Binding the surface of tRNA adenosine deaminase

The binder covers a patch of tRNA adenosine deaminase where strands and loops meet helices near the end of the chain, mixing acidic side chains with nonpolar ones. All structures here, and every rise or fall in binding, are computed predictions that no measurement has confirmed.

Target sequence: MAYFTEILAEGADGYRPLDLDMRDAATLDDLIEMMRSAGEDGEAIAVIEHEDEWFALVRLLADDEVRVFISDIAAAEESPYADIFADYLDSGPSTLDDSEHFDAGPERDGDDDDAEDEAEVGMFEPEADAVWGGDAGIYADRDVTADELLEQVSRYQSDPARVVAHIGEKAGFADALGSAG

Starting design, a helical minibinder of 94 residues: SEDEKLRAYVRYALYKIRRFIAYMSEVTKRVDRLSPEEKARYYRLLQRRVEQALRIKEILKERRAEGRPFEEFDPEEVEELIELMRRFMEILLQ

Predicted structure:
């Protein structure tokens, strides 16, 4: 079902596509090793988009740091890429610490500062509430703040390409997303 | 800038549309092997891509009319992509 994947590596003259097939990676470590082996001295980024529903980014920094962002962890868990994202699929609200409540998925305790919103909205408005995973600051060093990324994800839920292009413009890989022309 | 973000979006979206057209060209060669559910799914995907391409064509035409075209994109070429996708939709119906 996932149609579109693109893996890009930063070289001396900017990003270029790598001729890699993500289906050859069984785990995140496999994907990272593929990107590292085929890339150059700079960074690399793998873009995954599934139809018009969700996207994920896997960033390999030049110092081998890895940052991952997933726009919809429920969709990623049901995807062929679930094993790549396994470590990030339980970072949703059901594991929250101090910011909202301690550890119950369904919050039944007295901590209910928005109780009616999550209960009764129905299905035709709340589809702006997909649960993201990983690191919303994946490109904070390139001036894409976590808040900006999450706002774009929410705003363009039915058009992930808009979010990916926005991030790519600030991060420097946008021109390579379509450079085959 | 906002112009550069929009240009990046148009480039990326058109690239994905061209890859999708290449994929659908292969799919429609074997249309007799598709289940009714698969045909309906591909038809819906094509509709969504046509709608996206129509919006992109409109963006390009408006910018040209305002004297601020994106020089590397041609709305007539986008129209050709739309026509190809509509042909695939016809194949999926009959």

Each trial swaps residues in the working design, the best binder so far, and is compared with it.

Trial 1 is Tyr9→Trp, in the binder's first helix. The tyrosine hydrogen-bonds to target Asp159 and rests against Ala161 and Arg162. Predicted affinity decreases sharply, and no reliable binding arrangement emerges. The larger ring may fit poorly, and it lacks the hydroxyl.

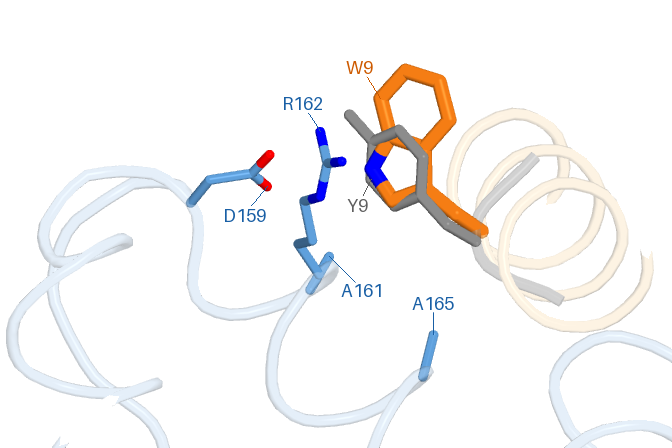
Tyr9→Trp near target Asp159, Ala161 and Arg162, with the old side chain gray, the new one orange and target residues blue. Each close-up shows one of several predicted models, with close polar atoms joined by dashes; only those that persist from model to model count as bonds in the text.

Trial 2 makes Arg48→Lys in the second helix, where arginine forms a salt bridge with target Asp52. Predicted affinity is essentially unchanged, and the swap is set aside. Lysine only grazes target Glu51 and Asp52, so this bridge seems dispensable.

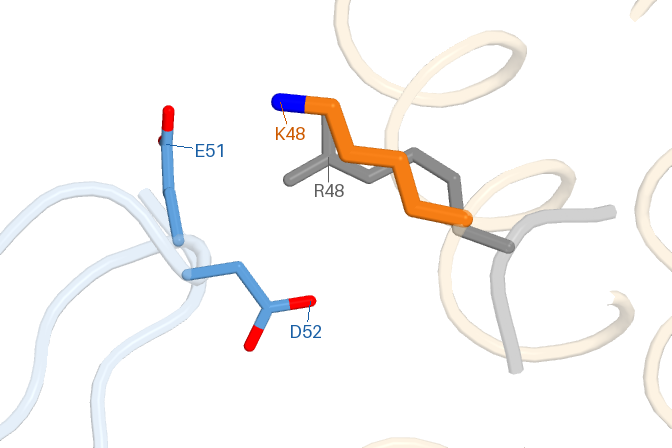
Arg48→Lys near target Glu51 and Asp52.

Trial 3 combines Tyr9→Ala and Arg19→His in the first helix. Tyr9 meets target Asp159, Ala161 and Arg162, while Arg19 lies against target Phe4 and pairs with Glu6. There is a large decrease in predicted affinity, and the binder's placement becomes uncertain. Lost ring packing, a lost charge pair or both could be responsible.

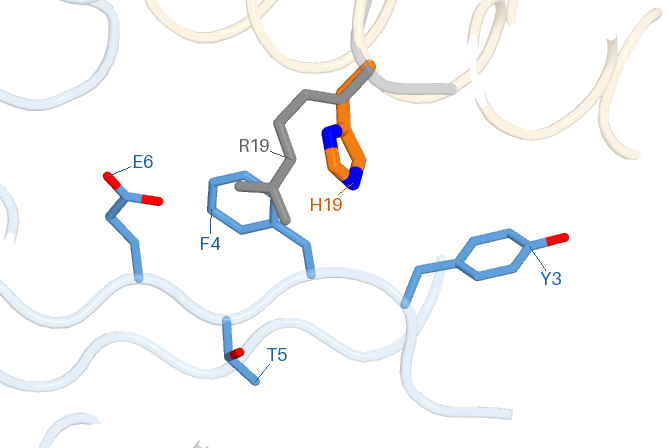
Arg19→His, laid onto the earlier design's pose, near target Phe4 and Glu6.

Trial 4 is Lys16→Phe. This first-helix lysine touches target Phe4 and forms a salt bridge with Glu49. Predicted affinity decreases steeply, leaving no dependable model of the complex. A likely reason is that a neutral ring cannot complement the acidic partner.

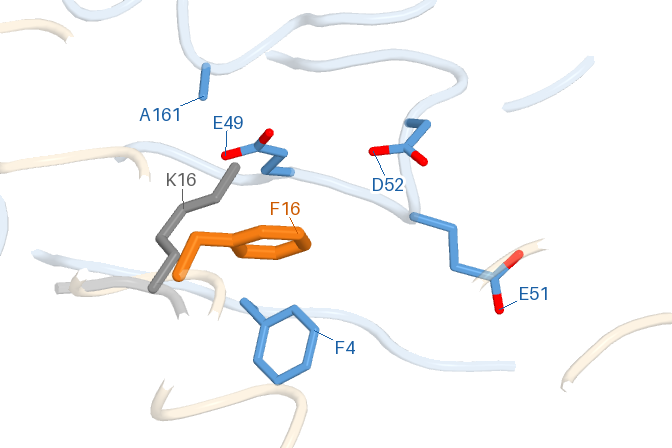
Lys16→Phe near target Phe4, Glu49 and Asp52.

Trial 5, Arg49→Lys, alters a second-helix residue that pairs with target Asp52. Predicted affinity increases, and Lys49 joins the working design. Lysine makes the same salt bridge, so the contacts do not explain the gain.

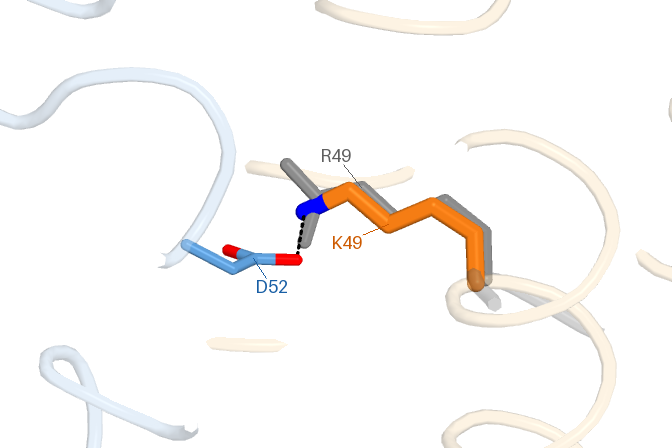
Arg49→Lys beside target Asp52.

Trial 6 is Lys16→Tyr. The lysine, still against target Phe4, now bridges to both Glu49 and Asp52 of the target. Predicted affinity decreases greatly, and the binder cannot be placed with confidence. A ring with a hydroxyl apparently cannot replace the positive charge either.

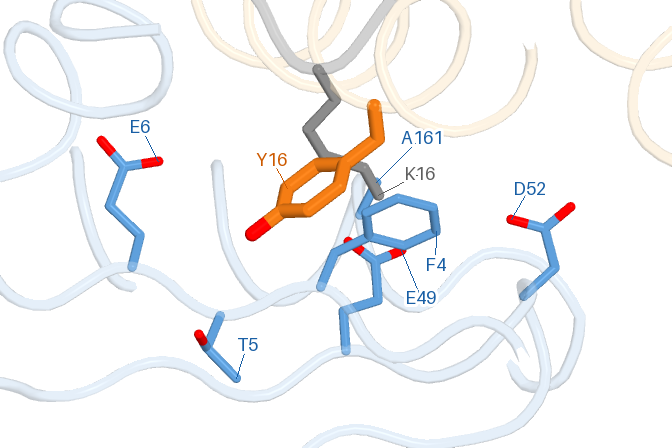
Lys16→Tyr near target Phe4, Glu49 and Asp52.

Trial 7, Lys16→Ser, puts a small polar residue in place of that same bridging lysine. The decrease in predicted affinity is again large. Serine hydrogen-bonds to target Glu51, which gains contacts with binder Phe20 and Lys49 but loses Leu45. Binder Tyr9 also leaves target Ala161, and binder Arg19 loses its bridge to target Glu6. Since small and large replacements all suffer, the missing charge is a likelier cause than crowding.

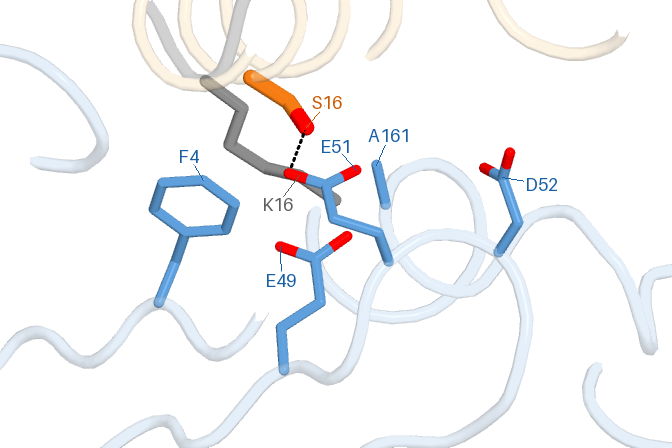
Lys16→Ser near target Glu49, Glu51 and Asp52.

Trial 8 makes Phe70→Tyr at a binder loop position with no lasting target contact. Predicted affinity holds level, so Phe70 stays. The added hydroxyl finds no partner on the target.

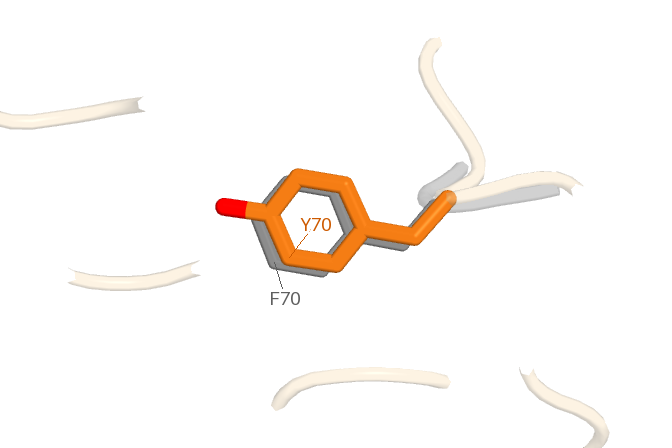
Phe70→Tyr, with no target residue close enough to draw.

Trial 9 is Arg86→Leu in the third helix, also away from the interface. Little changes in predicted affinity, and Arg86 remains. Leucine does not engage the target either, which probably explains why this charge can go without cost.

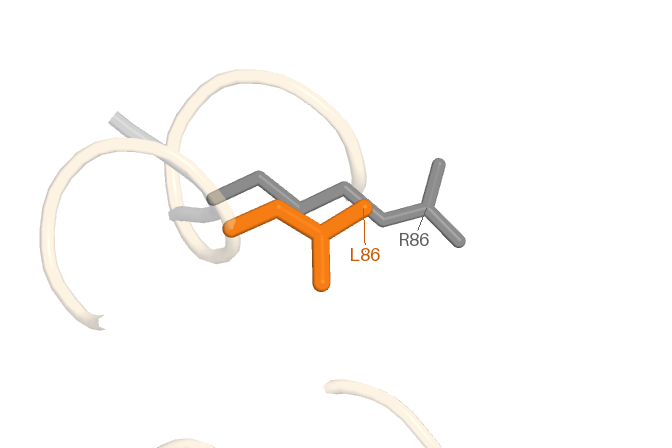
Arg86→Leu, with no target residue near enough to show.

Trial 10 makes Tyr15→Gln in the first helix. The tyrosine lies against target Phe4, Glu6 and Gly178 and hydrogen-bonds to Glu6. Predicted affinity decreases, and the swap is dropped. Glutamine retains only the Gly178 contact, so the lost interactions may matter, at least in this version of the binder.

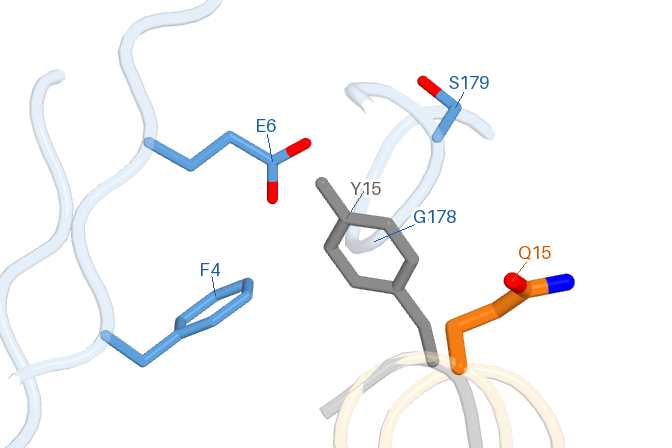
Tyr15→Gln near target Phe4, Glu6 and Gly178.

Trial 11 pairs Lys5→Leu with Arg48→Lys. Lys5, early in the first helix, leans on target His166 and Glu169, while Arg48 now hydrogen-bonds to the backbone of target Glu51. Together the swaps increase predicted affinity, and both are carried forward. Leu5 keeps the same neighbors, and Lys48 only brushes target Glu51, Asp52 and Ser158. Better nonpolar packing at position 5 is plausible, but neither swap is tested alone on this working design, so neither can take the credit.

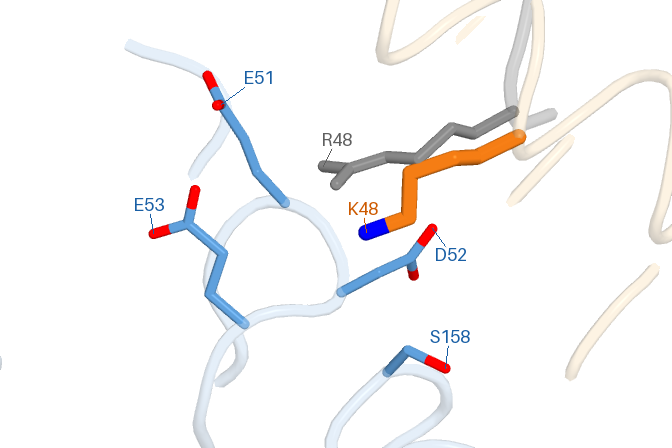
Arg48→Lys near target Glu51, Asp52, Glu53 and Ser158.

Trial 12, Leu5→Ile, reshapes the side chain resting on target His166 and Glu169. Predicted affinity increases, and Ile5 is kept. Isoleucine touches the same pair, and binder Glu4 gains contact with target Glu169. Branching nearer the backbone may fit this target helix more snugly.

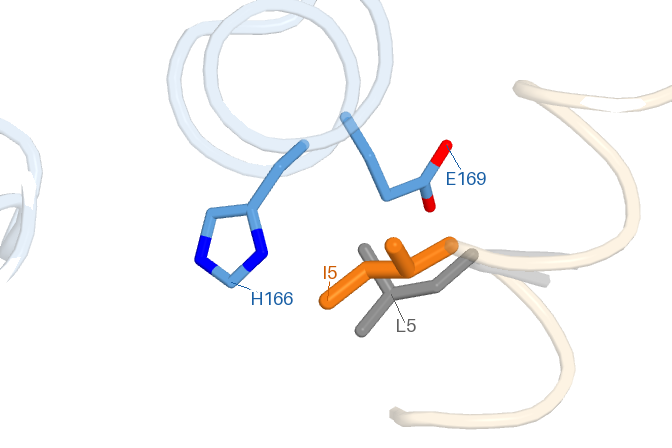
Leu5→Ile beside target His166 and Glu169.

Trial 13 is Arg11→Ala, at a first-helix residue that forms a salt bridge with target Asp175. Predicted affinity stays about the same, and Arg11 is retained. Alanine has only a glancing contact with target Gly178. The bridge may add little because water competes for both charges.

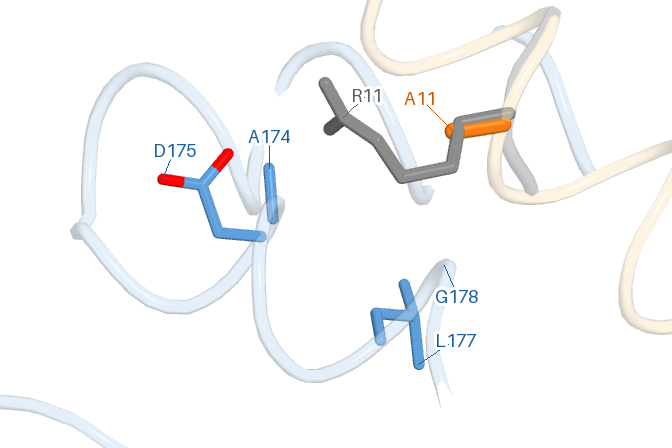
Arg11→Ala near target Asp175 and Gly178.

Trial 14 makes Gln52→Leu in the second helix, where glutamine hydrogen-bonds to target Asp159. An increase in predicted affinity brings Leu52 into the working design. Leucine hardly reaches Asp159, but binder Lys48 gains a salt bridge with target Glu53, and binder Tyr15 and Lys49 settle against target Glu6 and Asp52, respectively. The benefit may therefore be indirect, coming from a small shift in how the helices sit.

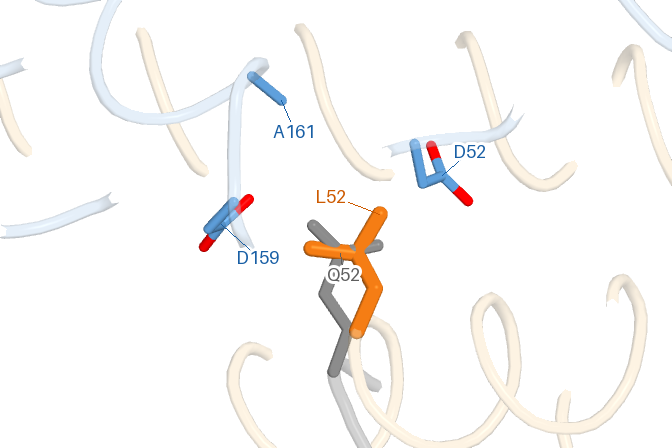
Gln52→Leu near target Asp52, Asp159 and Ala161.

Trial 15 is Glu4→Asn. This first-helix glutamate touches target Glu169, putting two negative charges close together. Predicted affinity shows no clear change, so Glu4 stays. Asparagine keeps the contact without the charge, and binder Lys48 gains contact with target Asp52. Any repulsion here seems to cost little.

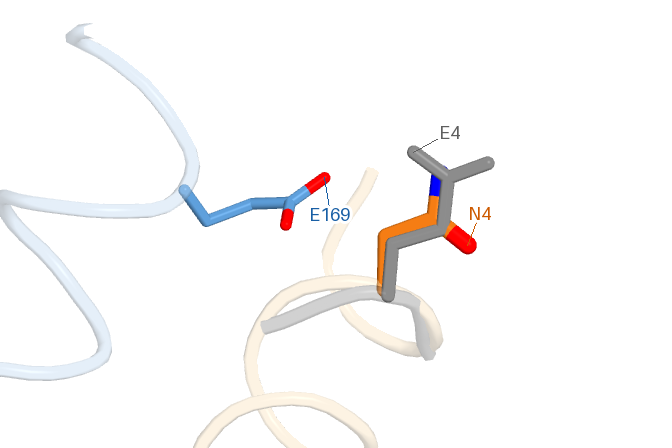
Glu4→Asn beside target Glu169.

Trial 16 makes Glu2→Asn at the start of the first helix, where glutamate just skims target Arg162. With predicted affinity about level, the swap is not adopted. Asparagine has no persistent target contact, while binder Lys48 again meets target Asp52. Position 2 is probably too peripheral to matter much.

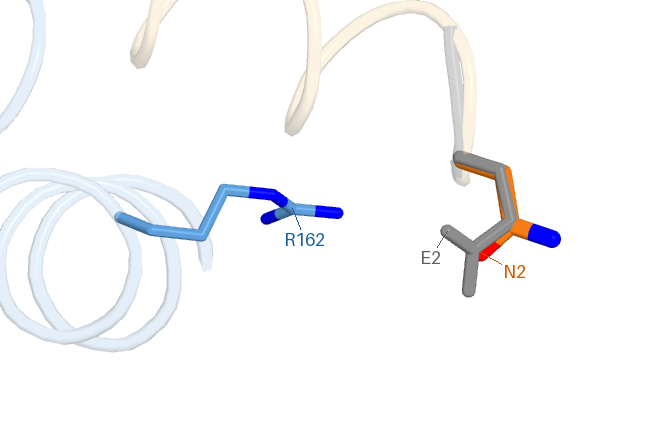
Glu2→Asn near target Arg162.

Trial 17 is Tyr15→Glu. The tyrosine now covers target Phe4, Glu6, Gly178 and Ala180, still hydrogen-bonding to Glu6. Predicted affinity is roughly unchanged, and Tyr15 remains. Glutamate touches only Gly178, and binder Lys48 picks up target Asp52. Glutamine gives up similar contacts at a cost in trial 10, so the contacts do not explain the difference, though the working design has changed in between.

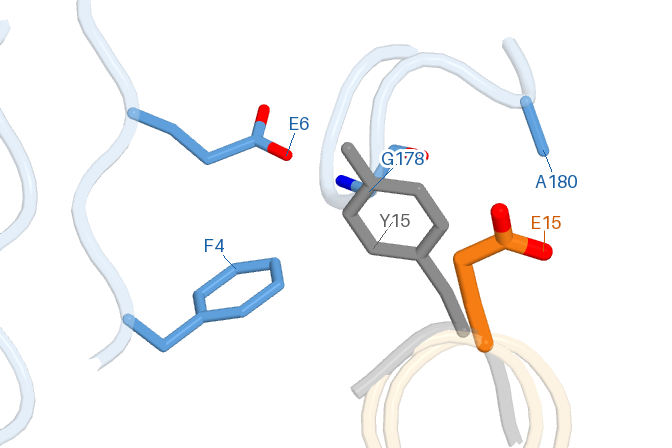
Tyr15→Glu near target Phe4, Glu6, Gly178 and Ala180.

Trial 18 makes Tyr12→Arg in the first helix. The tyrosine nestles among target Phe4, Ala161, Val164 and Leu177 and hydrogen-bonds to target Glu49. Predicted affinity decreases sharply, with no trustworthy bound structure. This largely nonpolar pocket probably suits an aromatic ring much better than a charged group, even with an acid nearby.

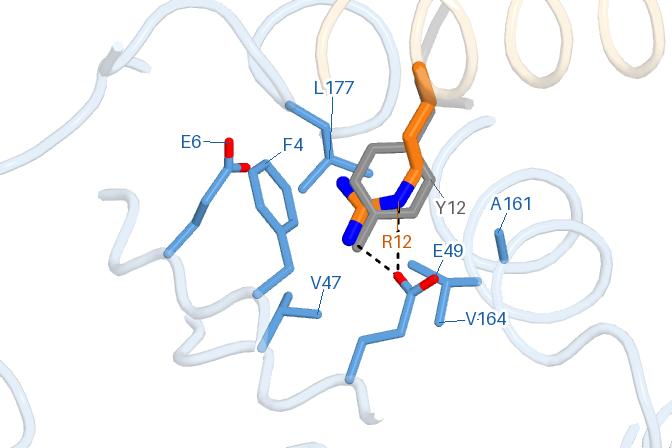
Tyr12→Arg among target Phe4, Glu49, Ala161, Val164 and Leu177.

The best design overall comes from trial 14 and carries Lys5→Ile, Arg48→Lys, Arg49→Lys and Gln52→Leu. Its predicted affinity is far above that of the start, and its interface is modelled with confidence. In that model, binder Tyr23 also hydrogen-bonds to the backbone of target Met1, and binder Arg55 forms a salt bridge with target Asp159.

Final design: SEDEILRAYVRYALYKIRRFIAYMSEVTKRVDRLSPEEKARYYRLLQKKVELALRIKEILKERRAEGRPFEEFDPEEVEELIELMRRFMEILLQ

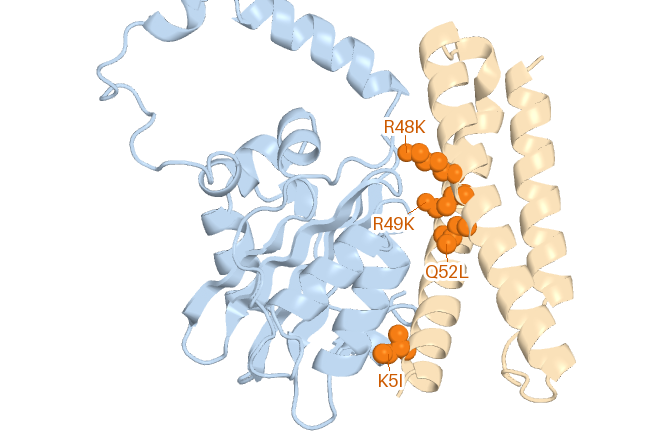
The final complex, with the target pale blue, the binder pale orange and side chains that differ from the start as orange spheres.

For this target, the predictions favor a binder whose first helix presents Tyr9 and Tyr12, each combining ring packing with a hydrogen bond, and Lys16, whose charge meets target Glu49 and Asp52. Around that core, they favor isoleucine at binder position 5 against the target helix, lysine at 49 facing the acidic loop, and leucine at 52. Either lysine or arginine appears to serve at 48. Tyrosine is a safe choice at 15, though not always required, and Arg19 is prudent to keep, although its own contribution is untested.

The predictions argue against removing the charge at binder position 16, enlarging the ring at 9, stripping Tyr9 and Arg19 together, or putting arginine into the pocket at 12. The swaps tried at 2, 4, 11, 70 and 86 make little difference. Even on this acidic surface, the predicted value of a positive charge depends on exactly where it sits.